Side-chain substitutions in a nanobody designed against primosomal protein N

The starting design was a nanobody modelled against a helical face and neighbouring loops of a bacterial primosomal protein N C-terminal domain-containing protein. All structures and outcomes here were predicted by computer, and none was measured.

Target sequence: MIHHLFRGPNPDKLKFVAETWARRVEAKLGGVVEVRGPVPSPIEKIKDEYRYQVWYFTNSVTKVIPELAKLRDEFTWPDGVTQVLDVDPVNLV

Starting nanobody: EVQLVESGGGLVQTGDSLRLSCAASGSHFRPIIMAWFRQAPGKQRELVARVLDDTFHDYADFAKVRFTISRDTAKQTVYLQMSSLRPEDTAVYYCAVIAGKDLYWGQGTQVTVSS

Predicted structure:
């Protein structure tokens, strides 16, 4: 699975942007990826920023990652929204 | 710096149509996402429809058949065409816009649908 983190100081804007993005991914890639979220992170506010997460479930991570990256690069991200796509979320101990 | 003015609300009968308008004004205004929300008395504000980049339109389930969102980029205006109105559509309808750094809300326009 693939993890997508959204951060920003305005929680309503952050949620609205993350939801709009998730709907766009479903519209373009819904045949090959299952989109879950956006949901608030368990700790909603860290260092004066709020956080939302979106998860992408797929049988073929290597095929989906380029398509997600293309959509991300084409999307017009509002100011005050930082998004980080993590293609290897296995930073475990 | 951005001001949003909704218009087109009013009192109508079941089965009627209304067209809501939201005009955005402001220097160097470049909307990224434009949307309509509604809030009935005692309920939470809910999305009706949103539009991104003029080619992506997204609707709440209750709105998919009866409502159409559109925008006129030259006029910086977003529209909501509502048809086959029902009493449960009674609410204050709010325009919402993301432009630059901020999320902007209009003051709202009342739509009342009588039985």
């Amino acid at each position: 699975m693939i993890h997508h983190l959204f951060r920003g100081p305005n929680p309503d804007k952050l949620k609205f942007v993350a939801e709009t993005w998730a709907r766009r991914v479903e519209a373009k890639l819904g045949g090959v990826v299952e989109v879950r979220g956006p949901v608030p992170s368990p700790i909603e506010k860290i260092k004066d920023e709020y956080r939302y997460q979106v998860w992408y479930f797929t049988n073929s991570v290597t095929k989906v990652i380029p398509e997600l990256a293309k959509l991300r690069d084409e999307f017009t991200w509002p100011d005050g929204v930082t998004q980080v796509l993590d293609v290897d979320p296995v930073n475990l101990v | 710096e951005v001001q949003l003015v909704e218009s087109g609300g009013g009192l109508v009968q079941t089965g009627d149509s209304l067209r809501l308008s939201c005009a955005a004004s402001g220097s160097h205004f470049r909307p990224i996402i434009m949307a309509w929300f509604r809030q009935a008395p005692g309920k939470q504000r809910e999305l009706v429809a949103r539009v991104l980049d003029d080619t992506f339109h997204d609707y709440a389930d209750f709105a998919k058949v009866r409502f159409t969102i559109s925008r006129d980029t030259a006029k910086q205006t977003v529209y909501l065409q509502m048809s086959s109105l029902r009493p449960e559509d009674t609410a204050v309808y709010y325009c919402a816009v993301i432009a630059g750094k901020d999320l902007y809300w209009g003051q709202g326009t009342q739509v009342t649908v009588s039985s």

Numbering is sequential along each chain, without an antibody scheme. The nanobody's Ile33, Ala35, Phe37, Arg50, Ile98 and Leu103 surrounded target Phe16. In CDR2, Arg50 hydrogen-bonded to target Thr20, Asp58 formed a salt bridge with target Arg23, and Phe56 lay across target Arg23, Arg24 and Ala27. The CDR3 backbone hydrogen-bonded to target Lys13 and Asp79. Each step was compared with the parent sequence, the best design up to that point.

The first step, F56I+D58Y+D102E+L103R, sharply decreased predicted affinity. The variant could not be placed reliably on the target. Removing Asp58's charge and bringing an arginine near target Lys13 were plausible causes, though the substitutions could not be judged separately.

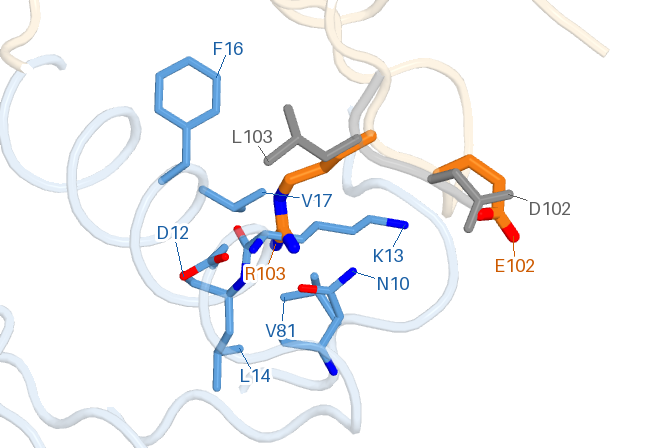
L103R and D102E laid onto the parent's pose near target Asp12, Lys13 and Phe16, with old side chains gray, new ones orange and target residues blue. Here and below, any dashes link polar atoms that lie close in one sampled model; a bond that most other predictions lack is treated as absent in the text.

D53R+L103I left predicted affinity about level, and the parent stayed. In CDR2, Arg53 only grazed target Thr76. Ile103 kept leucine's contacts with target Lys13 and Phe16 but not Asp12, suggesting that another aliphatic side chain could serve there.

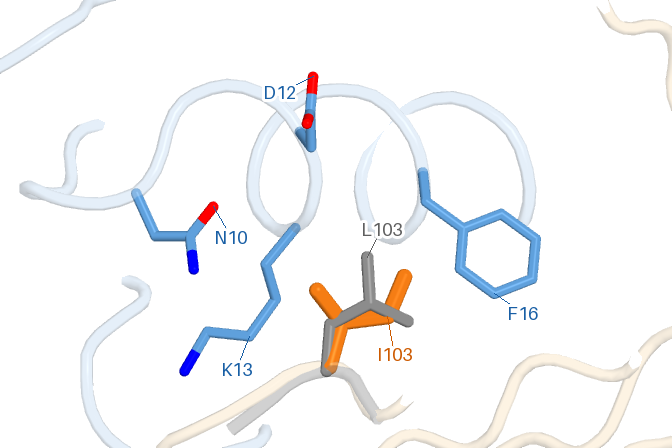
L103I beside target Asp12, Lys13 and Phe16.

F56V+D58Y+G100A+L103R underperformed by a wide margin in silico and gave no dependable binding mode. It shared D58Y and L103R with the first step, while also shrinking the side chain over target Arg24 and replacing a glycine whose backbone bonded to the target.

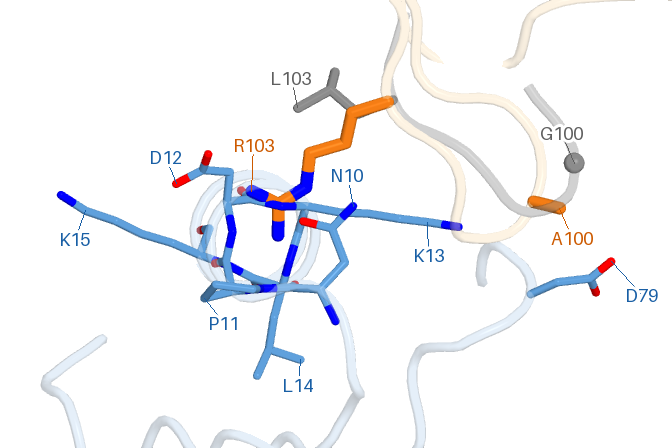
L103R and G100A laid onto the parent's pose near target Asp12, Lys13 and Asp79.

With L52I+I98V+L103I, predicted affinity decreased. Leu52 had touched target Phe75, while the other two residues flanked target Phe16. The variant's placement was uncertain, so contacts could not explain the loss, but even conservative hydrophobic exchanges may add up to a poorer fit.

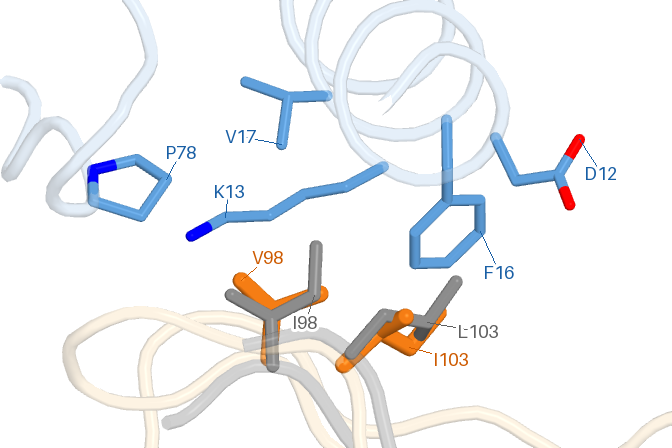
I98V and L103I near target Lys13, Phe16 and Pro78.

I98D outperformed the parent in silico and replaced it. This CDR3 side chain stayed against target Lys13 and Pro78 but left Phe16. Elsewhere, the nanobody's Ile33 reached target Val17 and Asp102 hydrogen-bonded to target Asn10, while Lys101 lost its backbone bond to target Lys13. A carboxylate may have suited the nearby lysine, although no salt bridge appeared between them.

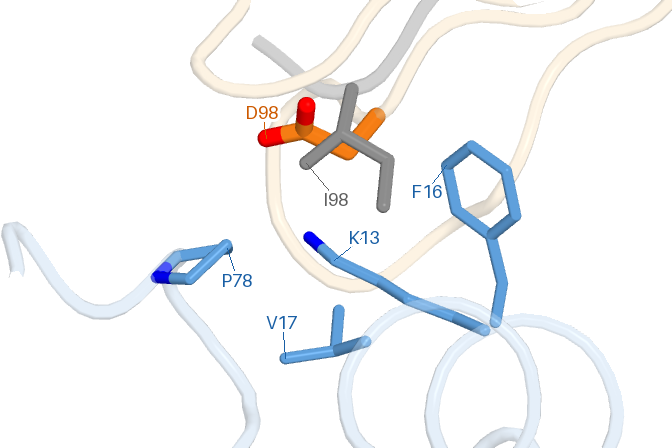
I98D among target Lys13, Phe16, Val17 and Pro78.

Predicted affinity fell steeply with I33T+D58L+L103I, which yielded no trustworthy complex. L103I had been tolerated in the second step, so the likelier causes were a polar threonine beside target Phe16 and a leucine unable to pair with target Arg23.

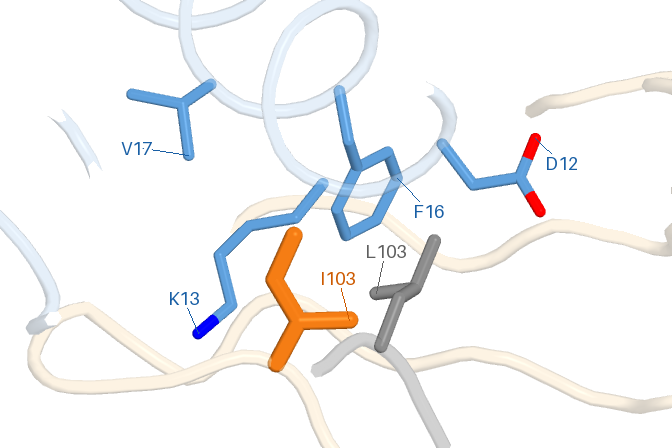
L103I near target Asp12, Lys13, Phe16 and Val17.

I33V+Y59K also underperformed heavily in silico, with its orientation unresolved. Valine shortened a CDR1 side chain that had met target Phe16, Val17 and Thr20. Lysine put a positive charge where Tyr59 had brushed target Arg23. Either could have weakened the modelled interface.

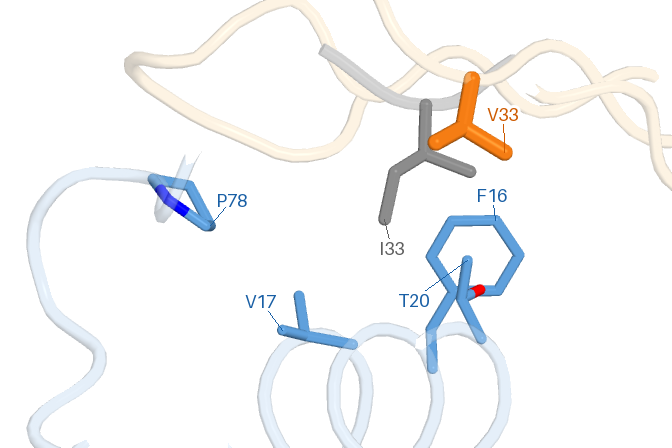
I33V beside target Phe16, Val17 and Thr20.

F56Y alone decreased predicted affinity, leaving the I98D design as parent. The new hydroxyl-bearing ring hydrogen-bonded to target Arg24 but no longer rested against Arg23, and the backbone of the nanobody's Tyr59 gained a bond to target Arg23. In this parent, added hydrogen bonds apparently did not compensate for the altered packing.

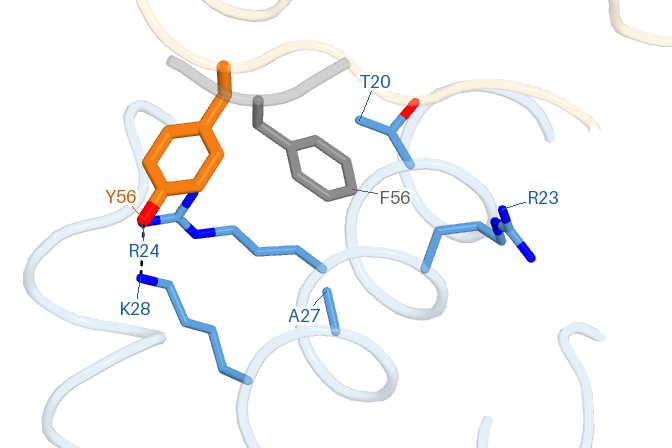
F56Y beside target Arg23, Arg24 and Ala27.

T55G+D98L+G100K increased predicted affinity and became the parent sequence. Leu98 restored contact with target Phe16 and reached Val17. Lys100 gave up glycine's backbone bond to target Lys13, but formed a salt bridge and backbone bond with target Asp79 and bonded to the backbone of target Trp77. Gly55 made no lasting contact, though neighbouring Asp54 now paired with target Arg24. Hydrophobic cover and complementary charges probably both helped, but no substitution was isolated.

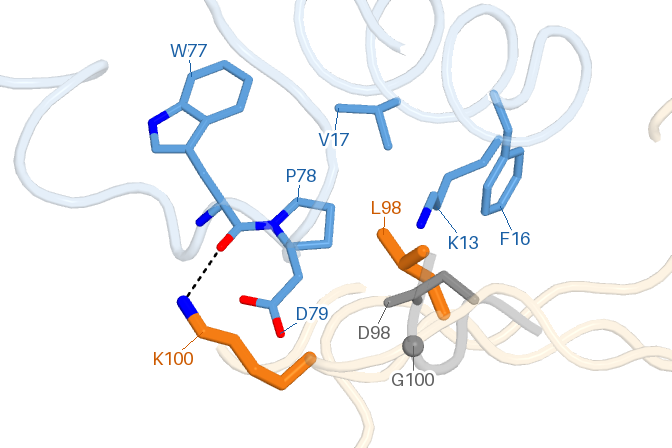
D98L and G100K near target Lys13, Phe16, Trp77, Pro78 and Asp79.

H28D+F29L+R30P+A99N outperformed that design in silico and was carried forward. The CDR1 positions had no persistent target contact before or after, and Asn99, like alanine, only skimmed target Pro78. The nanobody's Asp53 gained a hydrogen bond to target Thr76, while Leu98 left target Val17. Direct contacts explained little, and an effect on loop shape was one possibility.

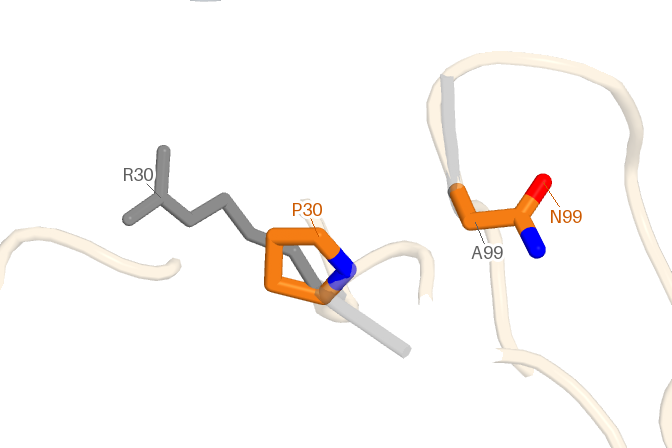
A99N and R30P, with no target residue close enough to be drawn.

Y59M+L98P brought a large decrease in predicted affinity. Met59 lost tyrosine's light contact with target Arg23. Pro98 touched the same target residues as leucine, yet nearby Lys100 lost its hydrogen bonds to the backbones of target Trp77 and Asp79. Proline restricts the backbone and may have bent CDR3 out of register.

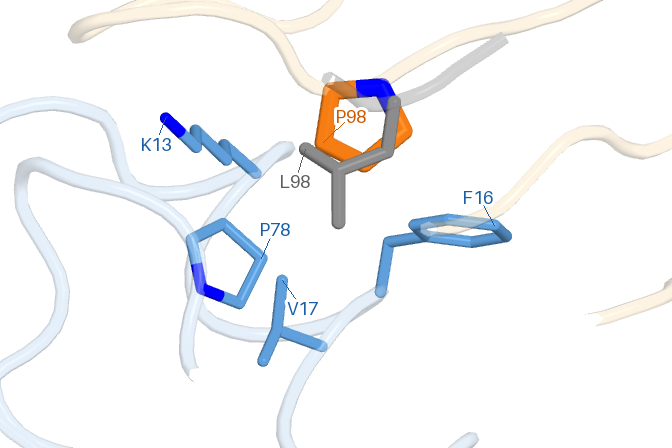
L98P among target Lys13, Phe16 and Pro78.

L52D+F56W+L103R underperformed badly in silico. Asp52 traded contacts with target Thr20 and Phe75 for a salt bridge to Arg24, and Trp56 extended to target Lys28. Arg103 kept only target Phe16, losing Asp12 and Lys13, while the nanobody's Ala35 also lost its contact with target Phe16. The gains seemed insufficient to pay for replacing both leucines with charged residues.

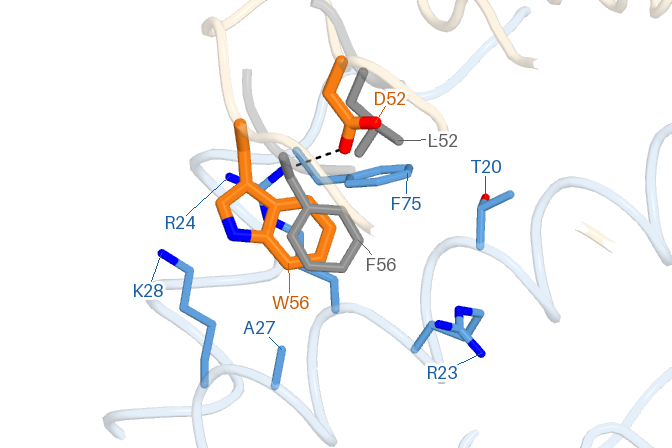
F56W and L52D near target Thr20, Arg24, Lys28 and Phe75.

After D102G, predicted affinity was essentially unchanged, and the substitution was not kept. Glycine removed this CDR3 residue's hydrogen bond to target Asn10 and salt bridge to target Lys13. Those interactions apparently contributed little net benefit, as can happen when polar groups compete with water.

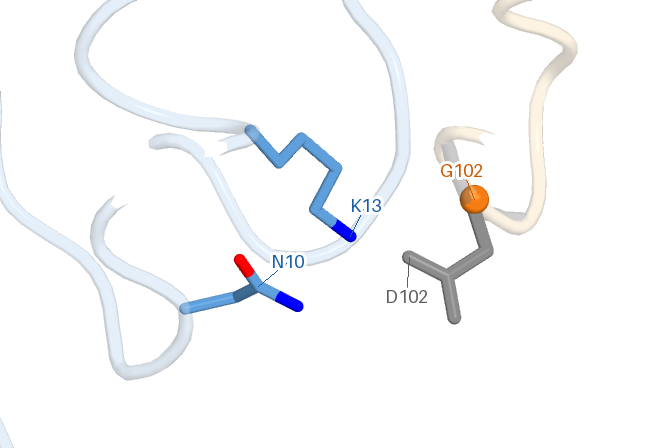
D102G near target Asn10 and Lys13.

F56Y+H57L increased predicted affinity, giving a new parent sequence. Tyr56 lay against target Arg24 and Ala27 as phenylalanine had, and position 57 remained without stable contact. Elsewhere in the nanobody, Leu47 met target Arg23, Ala96 met target Phe16 and Trp105 bonded to target Asp12. Lys64 no longer sat close to the like-charged target Arg23, and Asp102 lost its salt bridge. Since F56Y had underperformed earlier, the gain could have reflected Leu57, the changed parent or their combination with tyrosine.

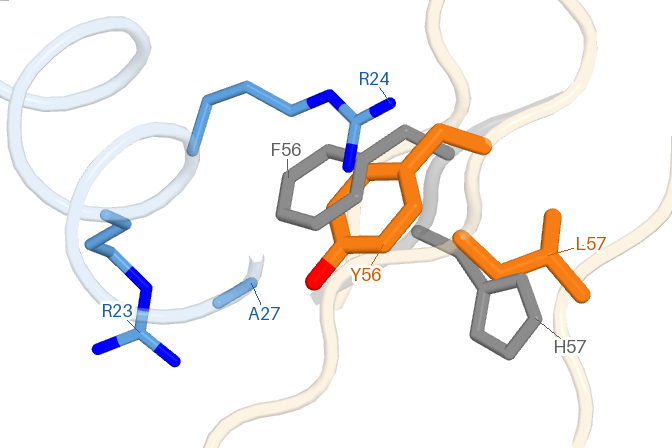
F56Y and H57L near target Arg23, Arg24 and Ala27.

I33L+A35W+D102A markedly decreased predicted affinity. Leu33 kept target Thr20 but lost Phe16. The much larger Trp35 still touched target Phe16, while the nanobody's Ala96 lost that contact, and Ala102 lost the bond to target Asn10. Because D102G had been tolerated, disturbed packing around the target's ring was the likelier explanation.

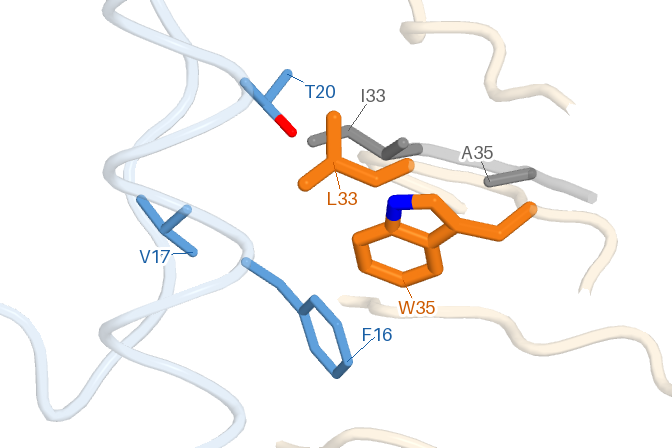
I33L and A35W beside target Phe16, Val17 and Thr20.

Y56H+D58A+Y59M+A96Y fell far below the parent in silico, and no credible binding arrangement emerged. It removed the carboxylate paired with target Arg23, changed the ring over target Arg24 and put a bulky tyrosine beside target Phe16. The individual effects remained unknown.

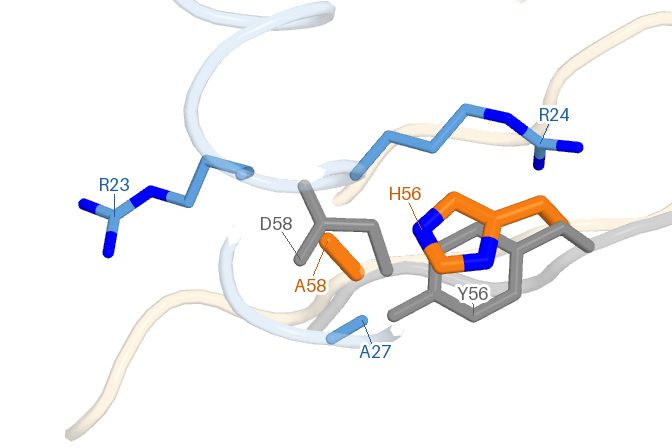
Y56H and D58A near target Arg23, Arg24 and Ala27.

The best design overall came from the F56Y+H57L step and carried H28D+F29L+R30P+T55G+F56Y+H57L+I98L+A99N+G100K relative to the start. It far outperformed the starting design in silico, with a confidently predicted interface.

Final nanobody: EVQLVESGGGLVQTGDSLRLSCAASGSDLPPIIMAWFRQAPGKQRELVARVLDDGYLDYADFAKVRFTISRDTAKQTVYLQMSSLRPEDTAVYYCAVLNKKDLYWGQGTQVTVSS

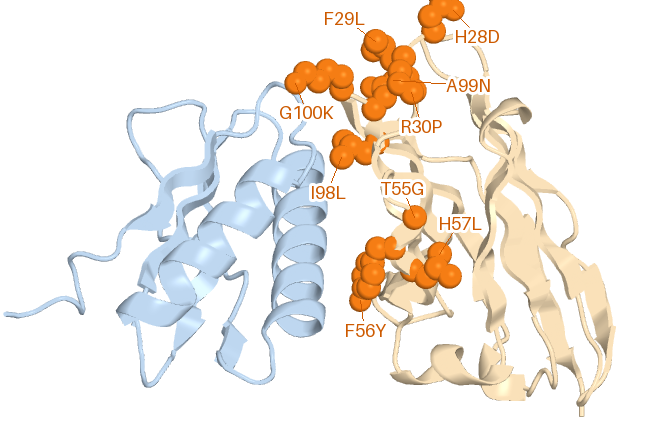
The final complex, with the target pale blue, the nanobody pale orange and side chains that differ from the start as orange spheres.

For this target, the predictions favored a close hydrophobic fit around Phe16, supplied by the nanobody's Ile33, Phe37, Leu98 and Leu103, with small alanines at 35 and 96. Position 98 also accepted aspartate, and 103 tolerated isoleucine in one combination. Along the target helix, the favored design used Arg50 and Leu52 at target Thr20, acidic Asp58 and Asp54 opposite target Arg23 and Arg24, and phenylalanine or, depending on context, tyrosine at 56. At the target loop, it used Lys100 to engage Asp79 and the Trp77 backbone, whereas the nanobody's Asp102 side chain appeared dispensable.

The predictions disfavored variants that replaced the nanobody's Ile33, Asp58 or Tyr59, enlarged Ala35 or Ala96, or introduced Asp52, Pro98 or Arg103. Each of these was tested only alongside other substitutions, so they mark risks rather than established individual effects.